A helical minibinder on a MarR family regulator

We start with a 70-residue minibinder that lays its second and third helices against a mostly helical surface of its target, a DNA-binding MarR family transcriptional regulator from Hyphomicrobiales. Every structure here is predicted, and every binding outcome is inferred from those structures, not measured.

The target sequence: MPTREEIVDIHTMCACSHTRMAARAVTRFYDEALRPSGLKGTQFILLAAIEAGEAASITDLADLIDLERTTLVRNLQLLRKEGLVAPEKGPHGRRKPTLTDKGRAALDGALPLWRLAQTEMEGRLGFGSWQVTRRRLGELRKAVG

The starting design: MSEAERLEEEVERLLRELAESGTPNAEHVAKIFEEYLRFKREHGPSEEFLVEVLKRFIKFIKRKLEEVRQ

Co-folded model of the target and the binder:
């Protein structure tokens, strides 16, 4: 049975707990900012990654945005149902996903909303603080990878 | 005059106030607003969408002005 001190140390020091709390707060912030576009933050990032065209396959795309393959496939299916991503062709169509005109319009319409959110978040953290935080998050991910 | 047009005029007025305040964010926000205007021209989005985006600009700029005037 852990002591009270050990429990307090877990709560205050656990990297898993702190990163999950930060991720949830940031996700809510960006989802709210993007609400007029109808896109969640993850959908916005996915549309942007598809439009950039750097991933040659669904597997490459999953690696690029660090998303489990099954989760990515579900997100792509939802975006296809909404007409934002082009329909997948049969077994011969293991091609990289592409955006429809509607998908590109959705991405373009969301861009000002995202830029305002990014500017606000950076401002709240203070000048330069997001670049430091992003670097440290990358270091953490690499250290435990 | 449509609601979106009225709100656009409000954003333009607030952007001028922000620029006069001397905050480093003023030019950056103006560039974001130009992206909005380009999107509006290129895609012709619904009045409802335009109103919602413009409300976000107004809220953001008013908050920045409050921060400068403390």

In the middle of the interface, the binder's Ile32, Tyr36, Val53, Phe57 and Phe60 cover a nonpolar patch formed by the target's Pro112, Leu113 and Leu116. Around it, binder His28 and His43 hydrogen-bond to target Thr119 and Asp108, and salt bridges reach target Glu32, Arg115 and Glu120. Each mutant is made from the best design so far, which we call the parent, and is compared with it.

1. We begin with Y36W and F60S together. In the parent, Tyr36 on helix 2 rests on target Pro112, and Phe60 on helix 3 lies across target Leu116, Thr119 and Glu120. Predicted binding is reduced, so we keep the starting design. The mutant cannot be placed reliably on the target. Serine may leave a nonpolar surface uncovered, or tryptophan may crowd the proline, but we cannot separate the two effects.

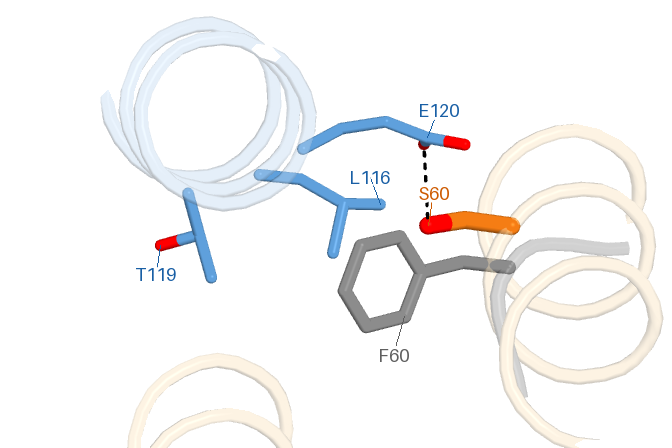
The F60S site, with the old side chain in gray, the new one in orange, and target Leu116, Thr119 and Glu120 in blue. Here and below, any dashes link polar atoms that lie close in one sampled model; a bond that most other predictions lack is treated as absent in the text.

2. Next is F57H, on helix 3, where the phenylalanine sits against target Leu116. Predicted affinity is lower, and Phe57 stays. There is no trustworthy model of this complex, but histidine is smaller and more polar, and it is probably a poor partner for a leucine, whose side chain offers no hydrogen bond.

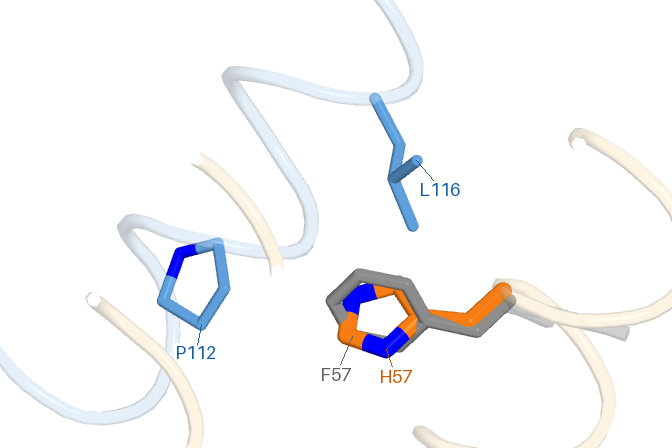
F57H beside target Pro112 and Leu116.

3. E52I replaces a helix 3 glutamate that leans on target Pro36. The mutant has lower predicted affinity and is set aside. Isoleucine against proline sounds like reasonable chemistry, and with the binder's position now uncertain, the contacts do not explain the loss.

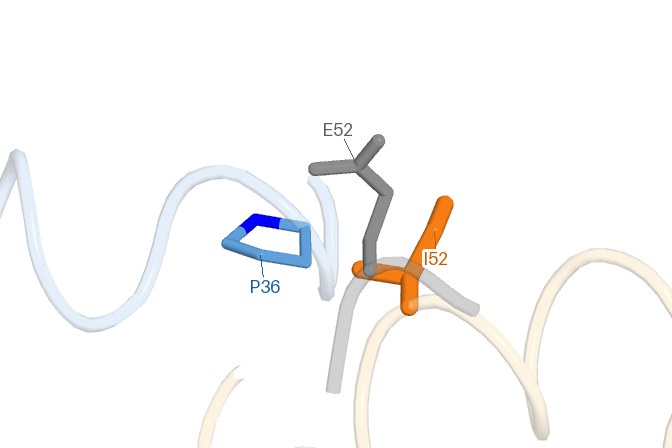
E52I shown with target Pro36.

4. Now take E35Y, F39R and R63L at once. The binder's Glu35 forms a salt bridge with target Arg115, Phe39 covers target Asp108 and Gly109, and Arg63 pairs with target Glu120 while lying near target Arg124. Predicted binding is greatly reduced, and the parent stands. No convincing complex emerges. Giving up salt bridges could be costly, as could putting a charge where a ring used to lie, and no single substitution can take the blame.

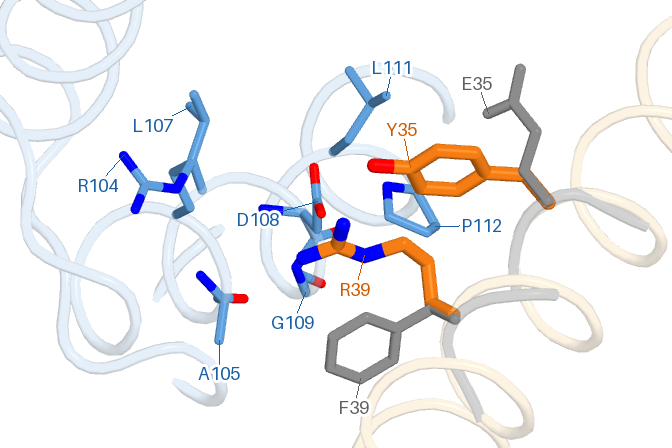
F39R and E35Y, with the mutant laid onto the parent's pose, near target residues including Ala105, Asp108, Gly109 and Leu111.

5. Y36F removes just the hydroxyl from the ring that meets target Pro112. Predicted affinity is higher, and this mutant becomes the parent. Phe36 keeps the proline contact, and nearby the binder's Phe39 now also reaches target Ala105. The hydroxyl had no hydrogen bond to the target, so a plain ring probably offers the same packing without the cost of taking a polar group out of water.

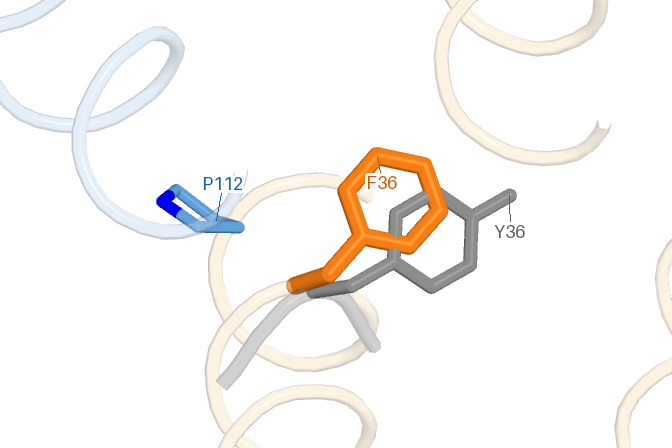
Y36F next to target Pro112.

6. This mutant combines H28M, F36M and F60I. In the parent, His28 hydrogen-bonds to target Thr119, Phe36 touches target Pro112, and Phe60 spans target Leu116, Thr119 and Glu120. Predicted binding is reduced, and none of the three is kept. Met36 still meets the proline, but Met28 only grazes Thr119, Ile60 no longer reaches it, and binder Phe39 loses target Ala105. A looser hold around Thr119 is a plausible cause, though the substitutions are not separated.

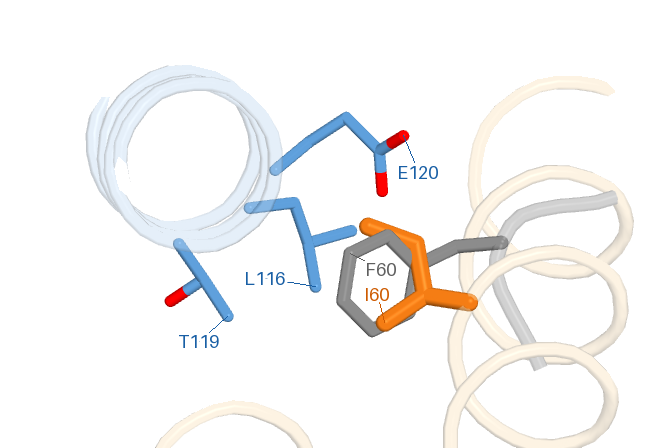
F60I with target Leu116, Thr119 and Glu120.

7. Consider R56V, on helix 3. The binder's Arg56 makes a salt bridge with target Glu32, hydrogen-bonds to the backbone of target Glu32 and Ala33, and touches target Ala33, Pro36 and Leu113. It also lies close to target Arg35. With valine, predicted binding is improved, and we carry it forward. Of all those contacts, Val56 retains only Leu113. Perhaps the arginine's polar bonds did not repay the cost of fixing a long, flexible side chain near another positive charge.

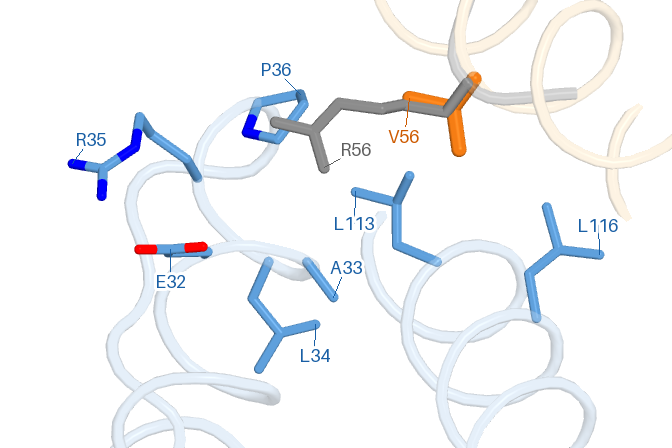
R56V among target residues including Glu32, Ala33, Arg35, Pro36 and Leu113.

8. F60N comes paired with R63K. Phe60 lies over target Leu116, Thr119 and Glu120, and binder Arg63 forms a salt bridge with that same glutamate. Predicted affinity is far lower, so the parent remains. We have no dependable structure to inspect. Lysine preserves the charge, whereas asparagine gives up a large nonpolar face, so suspicion falls more on position 60, without proof.

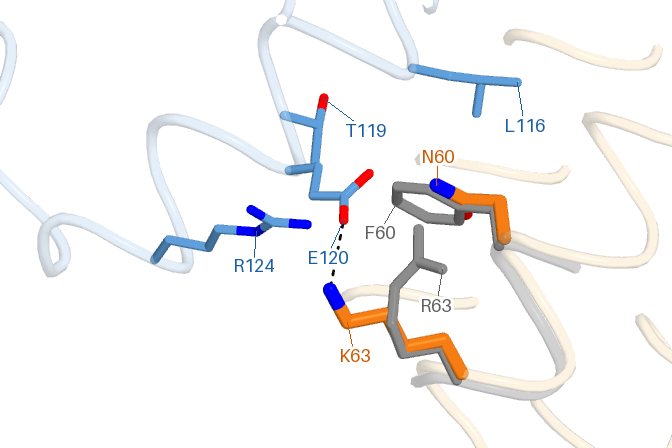
F60N and R63K facing target Leu116, Thr119, Glu120 and Arg124.

9. F39M and F49L exchange two rings for more flexible side chains. Phe39 contacts target Ala105, Asp108 and Gly109, while Phe49 contacts target Pro36 and Gly109. The pair gives higher predicted affinity, and both enter the parent. Met39 now meets target Asp108 and Leu111, and Leu49 meets target Ser37 and Gly109. The binder's Gly44 gains a backbone hydrogen bond to Asp108, and its Pro45 and Val53 settle against Gly109, although His43 leaves target Ala105 and Phe60 leaves target Glu120. Less bulk may let this end of the binder sit closer.

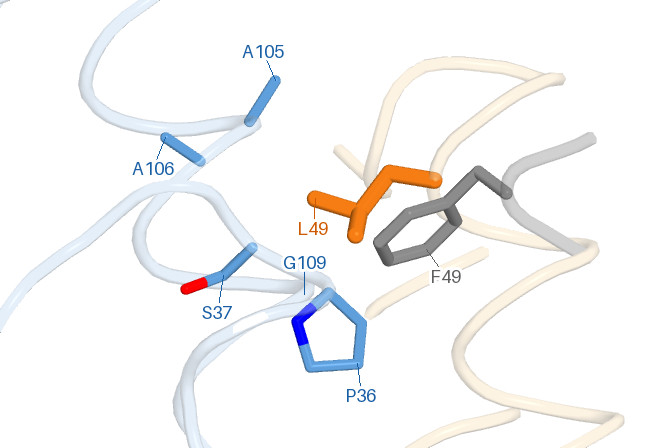
F49L with target Pro36, Ser37, Ala105, Ala106 and Gly109.

10. Here we have N25K with M39F. Asn25, in a binder loop, just brushes target Thr119, and Met39 lies against target Asp108 and Leu111. Predicted binding is sharply reduced, and we keep neither. Lys25 finds no lasting partner, and Phe39 sits on Asp108 and Gly109. Binder Glu35 gains some packing, but the Gly44 hydrogen bond and the Pro45 contact disappear, and binder Glu42 comes near the like-charged Asp108. From this pair alone, either substitution could be responsible.

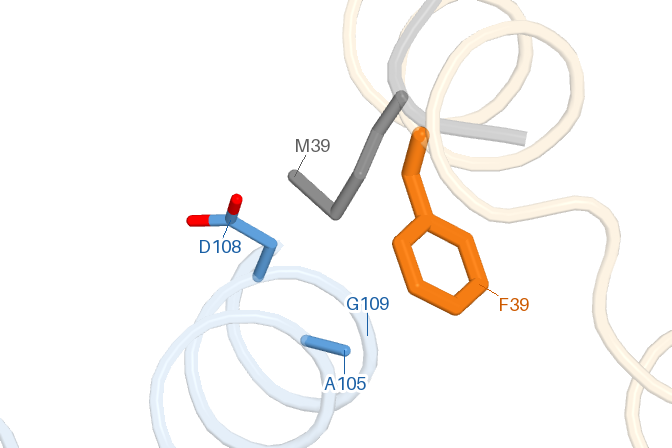
M39F near target Ala105, Asp108 and Gly109, with the parent binder laid onto the new pose.

11. H28F and F60W enlarge two neighbors of target Thr119. His28 hydrogen-bonds to it, and Phe60 touches target Leu116 in the current parent. The result is a much lower predicted affinity, and the parent is retained. The binder has no well-defined position on the target. Phenylalanine cannot make the histidine's hydrogen bond, and tryptophan may be too large for its site; either could matter.

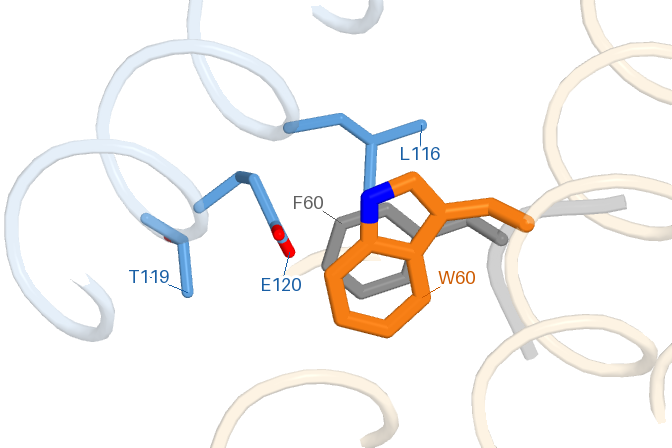
F60W alongside target Leu116, Thr119 and Glu120.

12. Now N25K comes alone, replacing the loop asparagine that skims target Thr119. Predicted affinity is far lower, and the parent keeps Asn25. The lysine makes no consistent contact with the target, and the distant hydrogen bond from binder Gly44 to target Asp108 is lost. That could reflect a shift in how the binder sits, but the local contacts do not account for so large a drop.

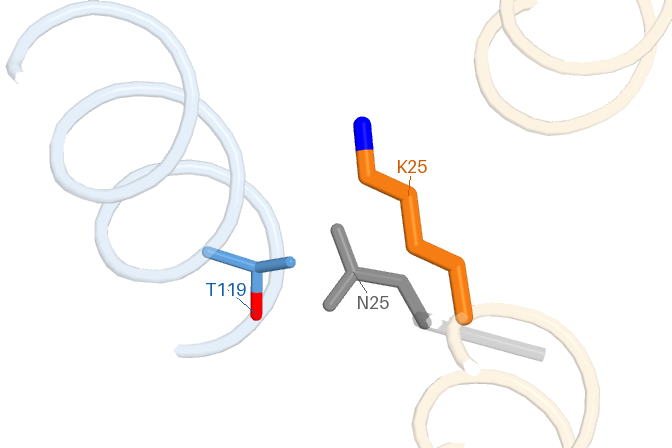
N25K shown with target Thr119.

13. M39F also comes alone, replacing the methionine that touches target Asp108 and Leu111. Predicted binding is greatly reduced, so Met39 stays. The ring takes up Asp108 and Gly109, binder Gly44 and Pro45 lose their contacts, Leu49 leaves target Ser37, and binder Glu42 approaches Asp108. At least with leucine at 49, methionine is clearly preferred, probably because it can bend along the target helix where a rigid ring cannot.

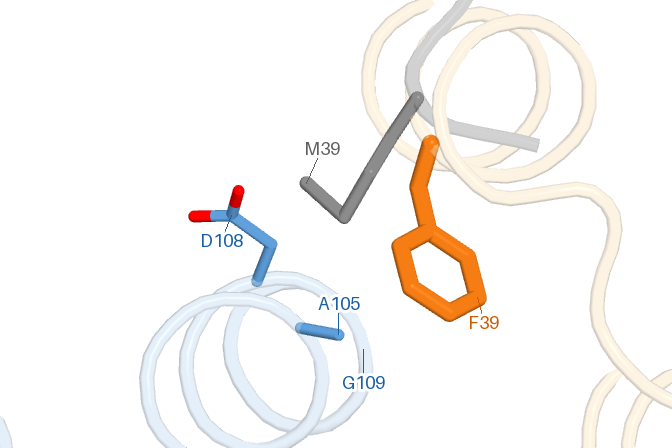
M39F with target Ala105, Asp108 and Gly109, the parent binder superimposed on the mutant's pose.

14. V53Y changes a helix 3 valine that nestles among target Gly109, Pro112 and Leu113. This mutant's predicted affinity is much lower, and we stay with valine. Tyr53 touches target Pro36, Gly109 and Leu113 and even hydrogen-bonds to the Gly109 backbone. However, binder Met39 loses target Leu111, and the Gly44 and Pro45 contacts go too. The large ring seems to prop the surfaces apart, costing more than its new bond supplies.

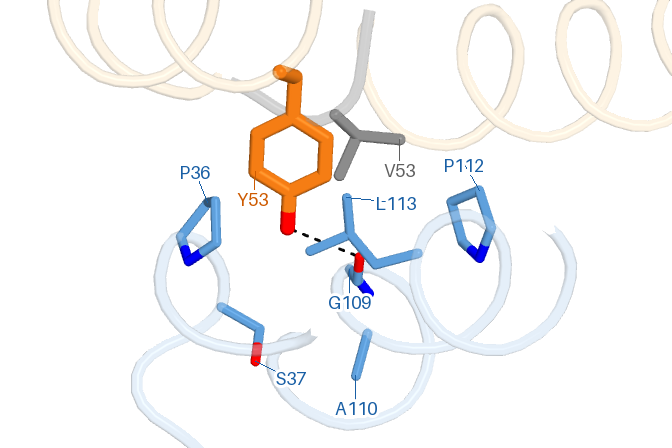
V53Y amid target residues including Pro36, Gly109, Pro112 and Leu113.

15. T23Y, N25K and L49F arrive together. In the binder's loop, Thr23 has no regular target contact and Asn25 only grazes target Thr119, while on helix 3 Leu49 touches target Ser37 and Gly109. Predicted binding is improved, and all three pass into the parent. Tyr23 lightly brushes target Thr119 and Phe127, Lys25 now rests against both, and Phe49 meets target Pro36 and Gly109. Binder Glu35 gains packing on target Arg115, Met39 moves from target Leu111 to Gly109, and the Gly44 and Pro45 contacts are lost. Recall that N25K alone was strongly disfavored. Its companions may position the loop so that the lysine can reach the target, but we cannot credit any one substitution.

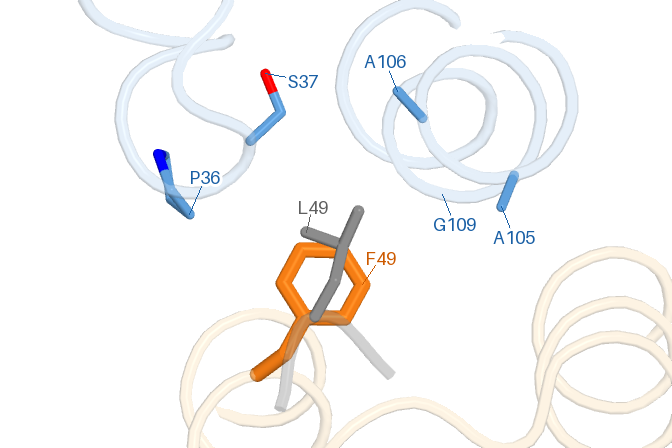
L49F beside target Pro36, Ser37, Ala105, Ala106 and Gly109.

16. I32Q alters a helix 2 isoleucine that fits against target Pro112, Arg115 and Leu116. Predicted affinity is far lower, and Ile32 is retained. Gln32 hydrogen-bonds to target Thr119 and the Arg115 backbone but abandons the proline and leucine. Binder His28 loses its own bond to Thr119, and the loop loosens at Pro24 and Lys25. The amide probably uncovers the nonpolar center while competing for a partner that was already served.

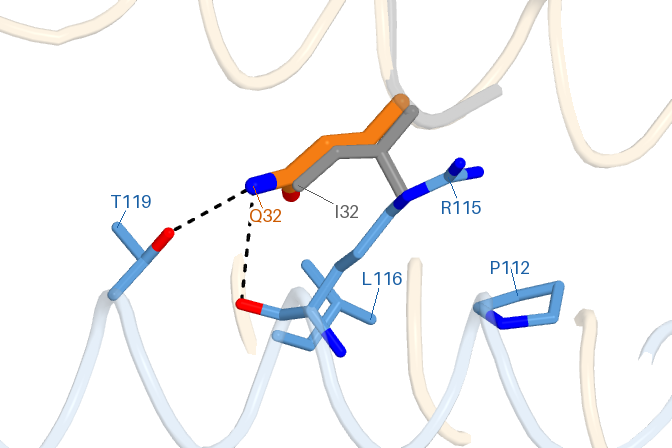
I32Q with target Pro112, Arg115, Leu116 and Thr119.

The best design overall is mutant 15, whose predicted affinity is far higher than that of the start and whose interface is modelled with confidence. It carries T23Y, N25K, Y36F, F39M and R56V, with position 49 back at its original phenylalanine.

Its sequence: MSEAERLEEEVERLLRELAESGYPKAEHVAKIFEEFLRMKREHGPSEEFLVEVLKVFIKFIKRKLEEVRQ

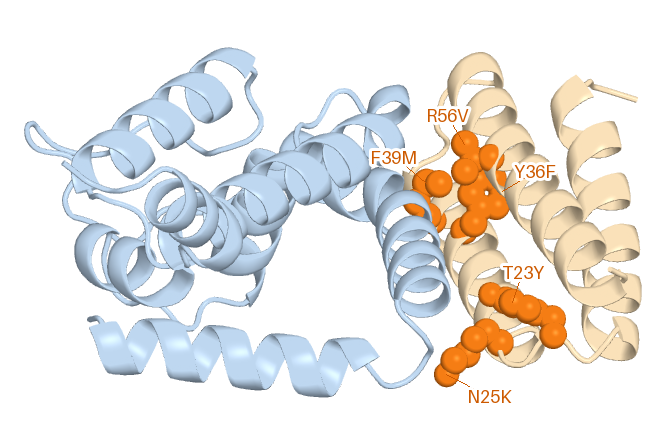
The whole final complex, with the target in pale blue, the binder in pale orange, and side chains that differ from the start as orange spheres.

So what does this target want? The predictions favor close nonpolar cover for its Pro112, Leu113 and Leu116, supplied by the binder's isoleucine at 32, phenylalanines at 36 and 57, and small valines at 53 and 56. Phe60 appears to belong with them, since every mutant that replaces it has lower predicted affinity, though it is never changed alone. Near target Asp108 and Gly109, a flexible methionine is favored at binder position 39, while both leucine and phenylalanine at 49 appear in improved designs.

At the rim, the favored design keeps binder His28 and His43 bonded to target Thr119 and Asp108, an acid at 35 opposite target Arg115, and bases at 63 and 64 opposite target Glu120. Binder Lys25 reaches target Thr119 and Phe127 only in the mutant that also brings Tyr23 and Phe49. The predictions argue against polar side chains at 32 and 57, a bulky ring at 53, isoleucine at 52, and hydrogen bonds gained at the expense of packing in the center.